A phenylalanine on one of the target's helices anchors the site in this story, with a leucine, a lysine and an isoleucine for neighbors and a tryptophan-bearing loop close by. The target is a glutaredoxin family protein from an unclassified member of the Porticoccaceae, and the binder is a helical miniprotein of 81 residues. All structures here are models, and every verdict on binding is a computed prediction, not a measurement.

The target sequence: MRTAVLYIGTACHLCDFAKKILEPIFESKEWDLKKVNINTSDTLREKYGNSIPVVSFPSGKEKGWPFTESQIRDLVKSEDESIYN

The starting binder: GESEEILDKIKETAKEIEEENPEDKEFAEYIRSAVEDIKEEKEITKKQVEFIIEIVKSLKVKDEEKKEEILELLQELKALA

Predicted structure:
């Protein structure tokens, strides 16, 4: 089971859009989607404070807003293929 | 149909944006991908199109005029939905 991380903030309406796109995809692919509020860490705020929402994959690849369902499905496919290669 | 013609025009406008303003490449890629998402649906809904309109409104671009053209085309698409 692979885990992607969605970095979010408090009261972030763009993050609400991101969740609506990401949650159904990761559920259907049996990936885990961990949500991390960057306001819990000074390091995370420094890294992501001006770029949330950002989804991060096990390979270290990240995709920042905006993204579509198709773009995320392509990234998931790429992660699956890197494991089998 | 009329919806497919609007979607094709949105894609064409995105291509023009990328050609004229390479800095807007990520916006153009988003638009093309969003059109693909719409085409994959059996039935286009007003909610789906409004969701995309709100996202496009939130995005910064250099070519504001063509962004407004895309928004106008999306509003036409919503009216047909």

That phenylalanine is F17. At the outset, the binder's third helix rests against it through F51, E54 and I55, while the second helix meets the target from P66 to Q71 through Y30, S33 and D37. Each step changes the incumbent, the best design so far, and is judged against it.

We begin with F27Y+F51L. F27, on the second helix, has no steady target contact, while F51 packs against the target's F17, K20 and I21. Introduced together, these changes improve predicted binding, and the variant becomes the incumbent. The pose shifts: Y27 lies against the target's L14 and F17, and L51 keeps only I21. The binder's E26 gains contacts with L14 and W65, while Y30 loses F67 and S33 loses T68. The new seating may suit the hydrophobic patch better, but neither change can claim the credit alone.

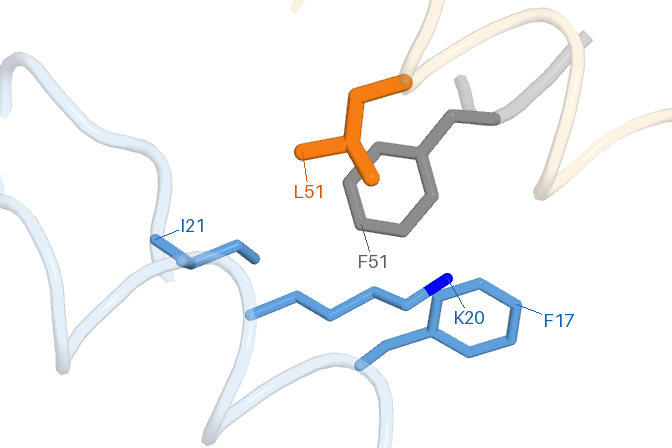
F51L beside the target's F17, K20 and I21, with the old side chain gray, the new one orange and target residues blue. These views use one predicted model apiece and draw its polar contacts as dashes; the description keeps to bonds found in a majority of the models.

Next, I55A trims a third-helix isoleucine that touches the target's F17. The modelled interaction benefits greatly, and the change is kept. Alanine still touches F17, and now the binder's Y30 reaches that ring too, while E54 gains K20. A smaller side chain probably lets the helices settle closer to the target.

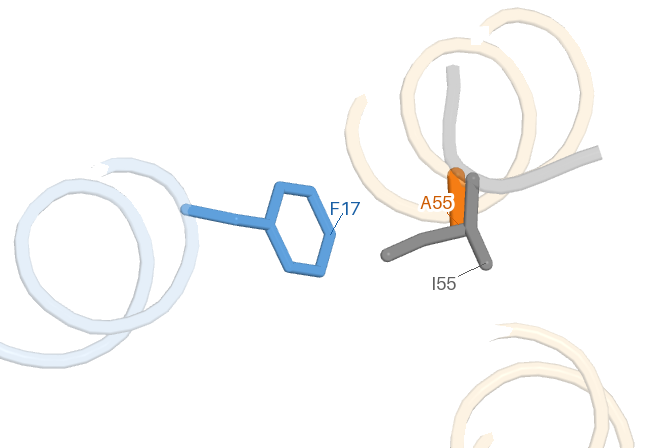
I55A next to the target's F17.

L51F restores the original ring where leucine now contacts the target's F17, I21 and E69. Should this change be made, recognition of the target is predicted to deteriorate sharply. No reliable pose emerges. Phenylalanine was accommodated in the starting design, so it may be the new seating that leaves too little room.

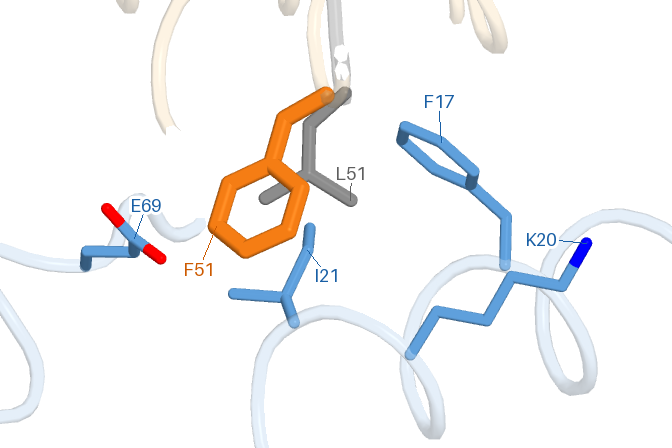
L51F, overlaid on the incumbent's pose, with the target's F17, K20, I21 and E69.

Y30R+E54Y replaces a tyrosine touching the target's F17, I21, W65 and T68, along with a glutamate that lies against F17 and forms a salt bridge with K20. The pair gives a predicted affinity that is badly compromised, and the model cannot place the binder with confidence. Losing either the aromatic packing or the charge pair could be responsible.

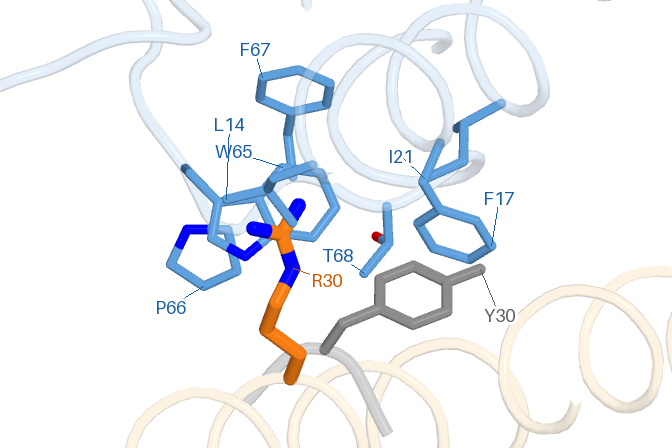
Y30R, overlaid on the incumbent's pose, among target residues including F17, I21, W65 and T68.

A55Y puts a large aromatic in place of the alanine touching the target's F17. In this binder, it severely impairs predicted binding and leaves no dependable pose. If alanine allows a close approach, a tyrosine ring would plausibly block it.

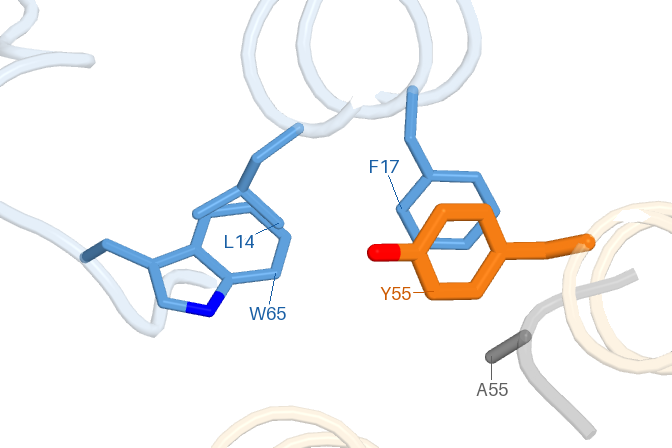
A55Y, overlaid on the incumbent's pose, near the target's L14, F17 and W65.

E54R reverses the charge of the glutamate paired with the target's K20. The computed interaction suffers heavily. Arginine still packs against F17 and K20, but it brings a positive charge up to the lysine. Since the packing partners survive, trading attraction for repulsion is the likely cause.

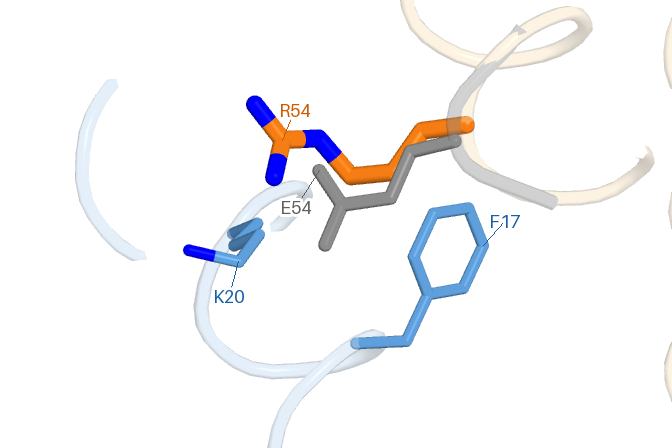
E54R beside the target's F17 and K20.

D37H+A55F changes both contacting helices. D37 hydrogen-bonds to the target's T68 and touches S70, while A55 meets F17. With these changes, recognition is expected to deteriorate greatly, and no convincing pose is found. Phenylalanine could crowd position 55 as tyrosine seems to, so the cost of histidine remains unknown.

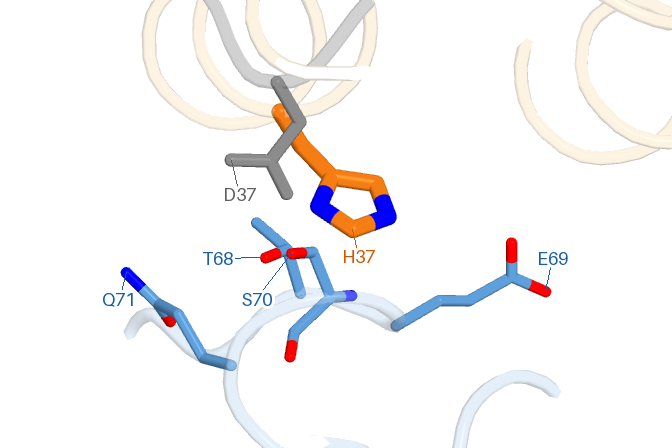
D37H, overlaid on the incumbent's pose, with the target's T68, E69, S70 and Q71.

A55E offers the target's F17 a flexible, charged neighbor in place of alanine. The predicted affinity is severely compromised, with the binder's placement left uncertain. Although the target's K20 is nearby, glutamate probably adds bulk and puts a charge, which prefers water, against a nonpolar ring.

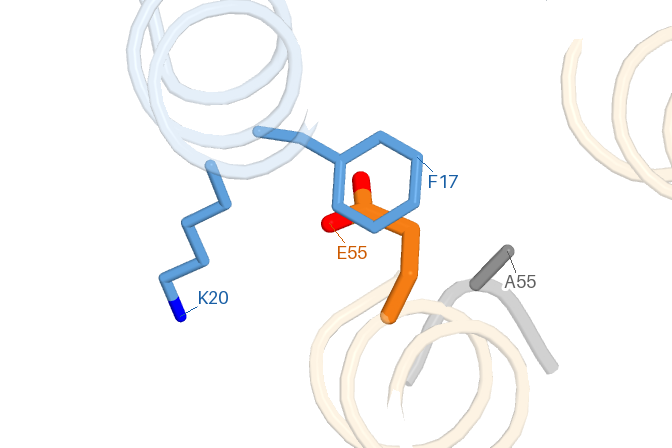
A55E, overlaid on the incumbent's pose, near the target's F17 and K20.

S33H+Q48K moves to the rim, where S33 grazes the target's P66 and T68, and Q48 brushes E69. These changes have essentially no effect on predicted binding, so the incumbent stays. Histidine adds a faint contact with the target's Q71, and lysine remains only loosely in touch with E69. Opposite charges seem to offer little when they hardly meet.

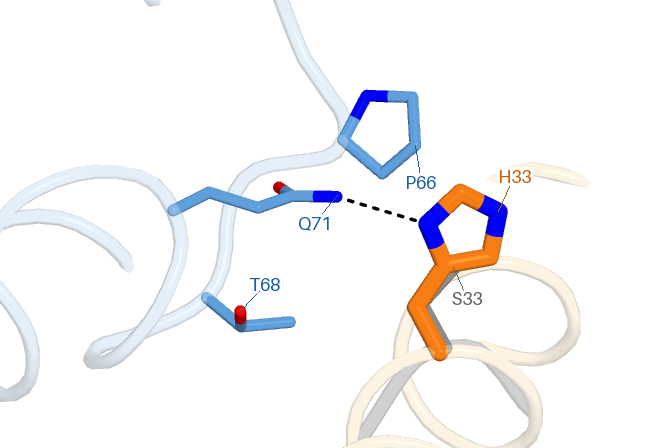
S33H near the target's P66, T68 and Q71.

D37Q+A55M lengthens both the aspartate bonded to the target's T68 and the alanine against F17. The modelled interaction suffers badly, and no trustworthy pose results. Methionine is flexible and nonpolar, yet may still be too big, though the change at 37 could contribute as well.

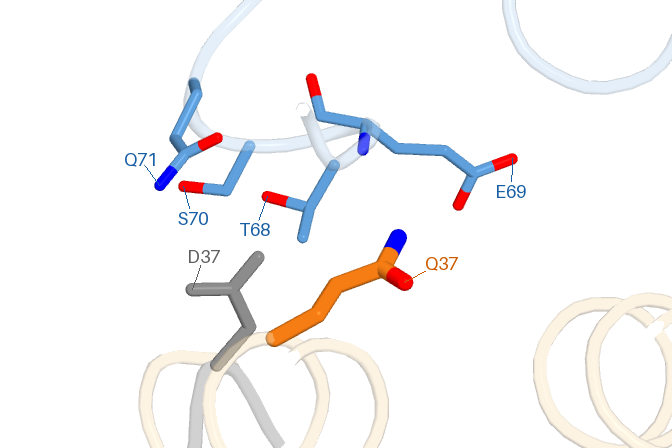
D37Q, overlaid on the incumbent's pose, with the target's T68, E69, S70 and Q71.

L51V+E54H shortens the leucine touching the target's F17, I21 and E69, and replaces the acidic partner of K20. Should both be made, predicted recognition falls steeply. The complex has no well-defined pose. Valine may not reach far enough, and histidine cannot supply a negative charge, but the two effects are not separated.

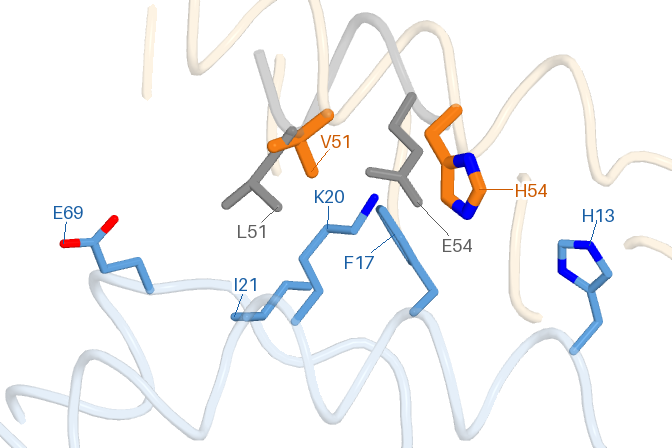
L51V+E54H among target residues including F17, K20, I21 and E69.

Y30W+A55Q enlarges the tyrosine spanning the target's F17, I21, W65 and T68, together with the alanine facing F17. The computed affinity is deeply compromised, and the binder finds no secure placement. Crowding at 55 could explain this by itself, so we learn little about tryptophan at 30.

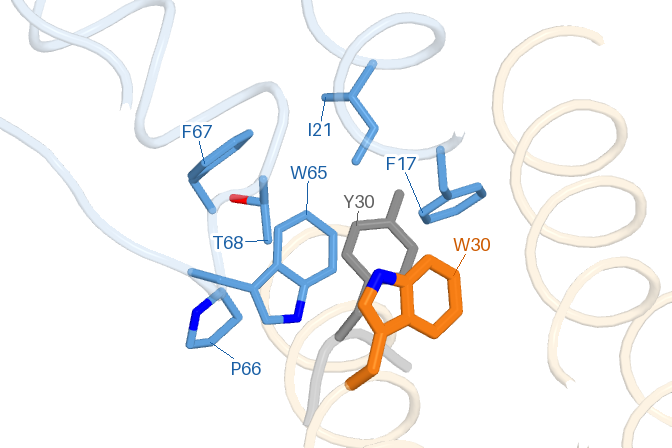
Y30W, overlaid on the incumbent's pose, among target residues including F17, I21, W65 and T68.

E26G+I44V removes one side chain and shortens another. E26, on the second helix, packs against the target's L14 and W65, with a backbone hydrogen bond to the latter; I44 sits in a loop without steady target contact. Together, the changes improve predicted binding, making this the new incumbent. G26 keeps the backbone bond, and V44 stays out of contact. Removing a charge from beside hydrophobic residues may help, but an indirect effect of valine is also possible.

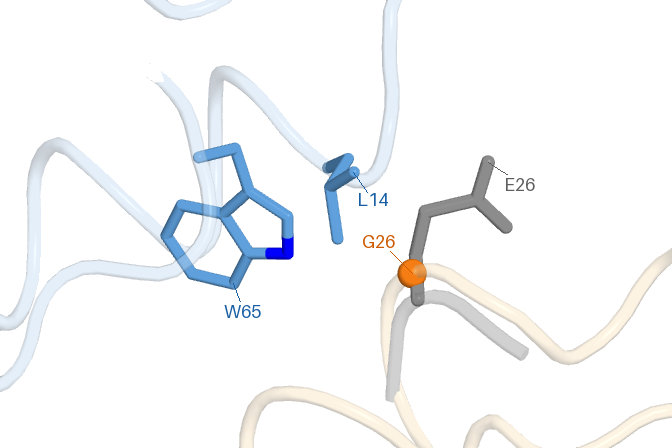
E26G beside the target's L14 and W65.

E29I+A55V brings branched hydrophobic side chains to the positions touching the target's P66 and F17, respectively. The predicted interaction suffers greatly, and the pose becomes unreliable. Even valine may be too large at 55, which would fit the earlier gain from trimming isoleucine, although E29I could share the blame.

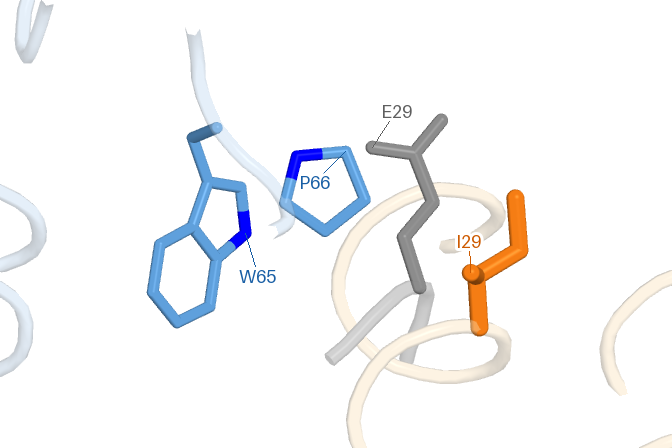
E29I next to the target's W65 and P66.

Q48V+A55W alters the glutamine skimming the target's E69 and the alanine on F17. With this pair, recognition is predicted to deteriorate markedly, and no credible pose remains. Tryptophan's bulk is the likelier culprit, given the other results at 55.

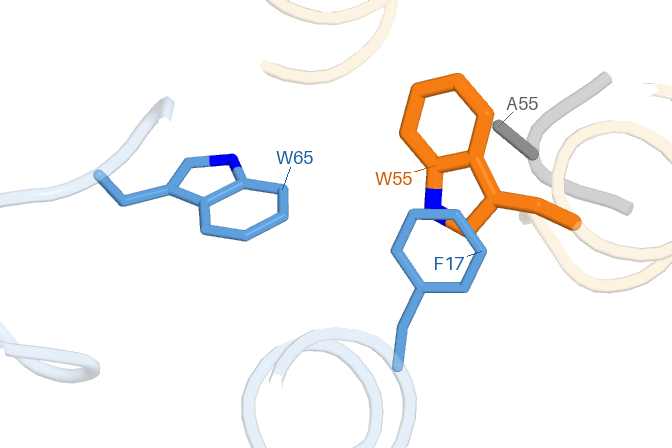
A55W, overlaid on the incumbent's pose, near the target's F17 and W65.

S33D+K78L changes the serine lightly touching the target's P66 and T68, plus a fourth-helix lysine with no steady target contact. The predicted affinity is roughly conserved, and neither change is kept. Aspartate gains a hydrogen bond to the target's Q71, while leucine stays out of contact. A bond at the rim may do little more than replace one with water.

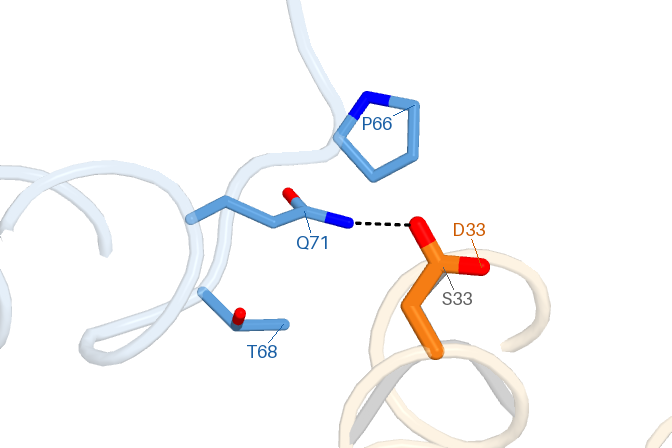
S33D near the target's P66, T68 and Q71.

Y27Q+E41L replaces two hydrogen-bonding residues on the second helix. Y27 bonds to the backbone of the target's H13 while packing against L14 and F17, and E41 bonds to S70. The changes strongly impair modelled binding, leaving the pose unresolved. Glutamine lacks the ring and leucine has no polar side chain, so either loss could matter.

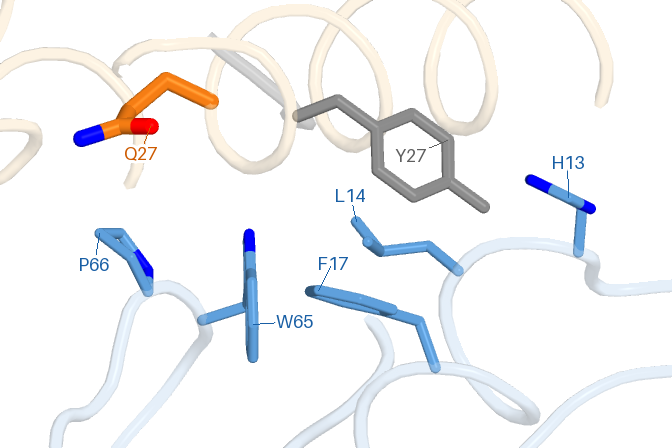
Y27Q among target residues including H13, L14 and F17.

Q48E+L51M changes the glutamine at the edge of the target's E69 and the leucine, which by now packs only against F17. The computed interaction suffers severely, with no firm pose. Glutamate might repel E69, or methionine might fit less well than leucine.

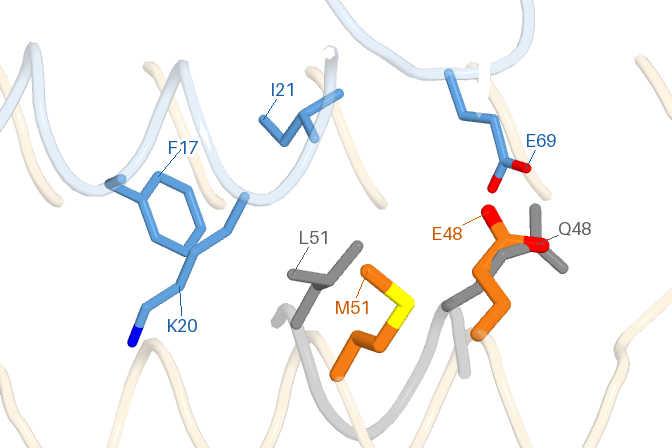
Q48E+L51M, overlaid on the incumbent's pose, with the target's F17, K20, I21 and E69.

K60T swaps a loop lysine that has no steady contact with the target. Should it be made, recognition is expected to deteriorate greatly. Threonine makes no steady contact either, so the contacts do not explain this result.

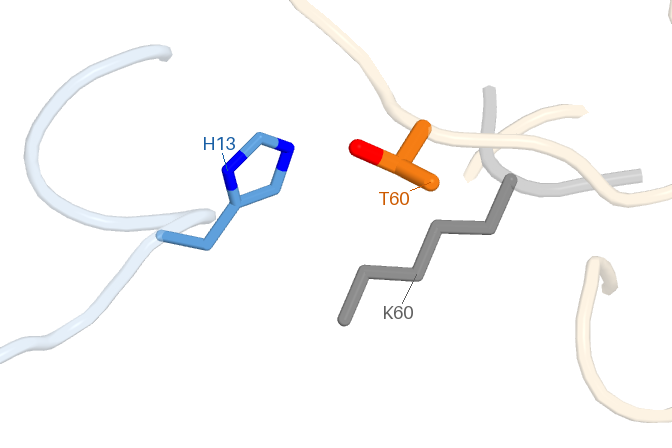
K60T near the target's H13, with the old binder overlaid on the new pose.

The best design therefore carries E26G+F27Y+I44V+F51L+I55A. Its predicted binding is far better than that of the starting binder, and its interface is modelled with confidence.

The final binder: GESEEILDKIKETAKEIEEENPEDKGYAEYIRSAVEDIKEEKEVTKKQVELIIEAVKSLKVKDEEKKEEILELLQELKALA

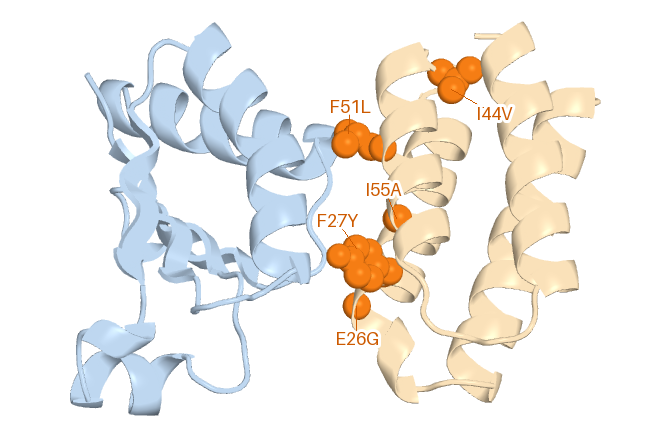
The final complex, with the target pale blue, the binder pale orange and side chains that differ from the start as orange spheres.

The predictions favor a binder that closely surrounds the target's F17, using positions 27, 30, 51, 54 and 55. The clearest preferences are for a tiny alanine at 55, leucine over phenylalanine at 51, and a glutamate at 54 to pair with the target's K20. Tyrosines at 27 and 30 spread the packing to L14, I21 and W65, with Y27 also bonding to the backbone of H13, although neither is tested alone.

Around that core, the favored model has G26 bonding through its backbone to the target's W65, E29 resting on P66, and the acidic D37 and E41 hydrogen-bonding to T68 and S70. These positions, too, are only changed in pairs. Position 33 looks tolerant, with little to gain from the swaps tried. The predictions argue against bulk or charge at 55, a positive charge facing K20, and the assumption that a residue outside the interface, such as the binder's K60, is free to change.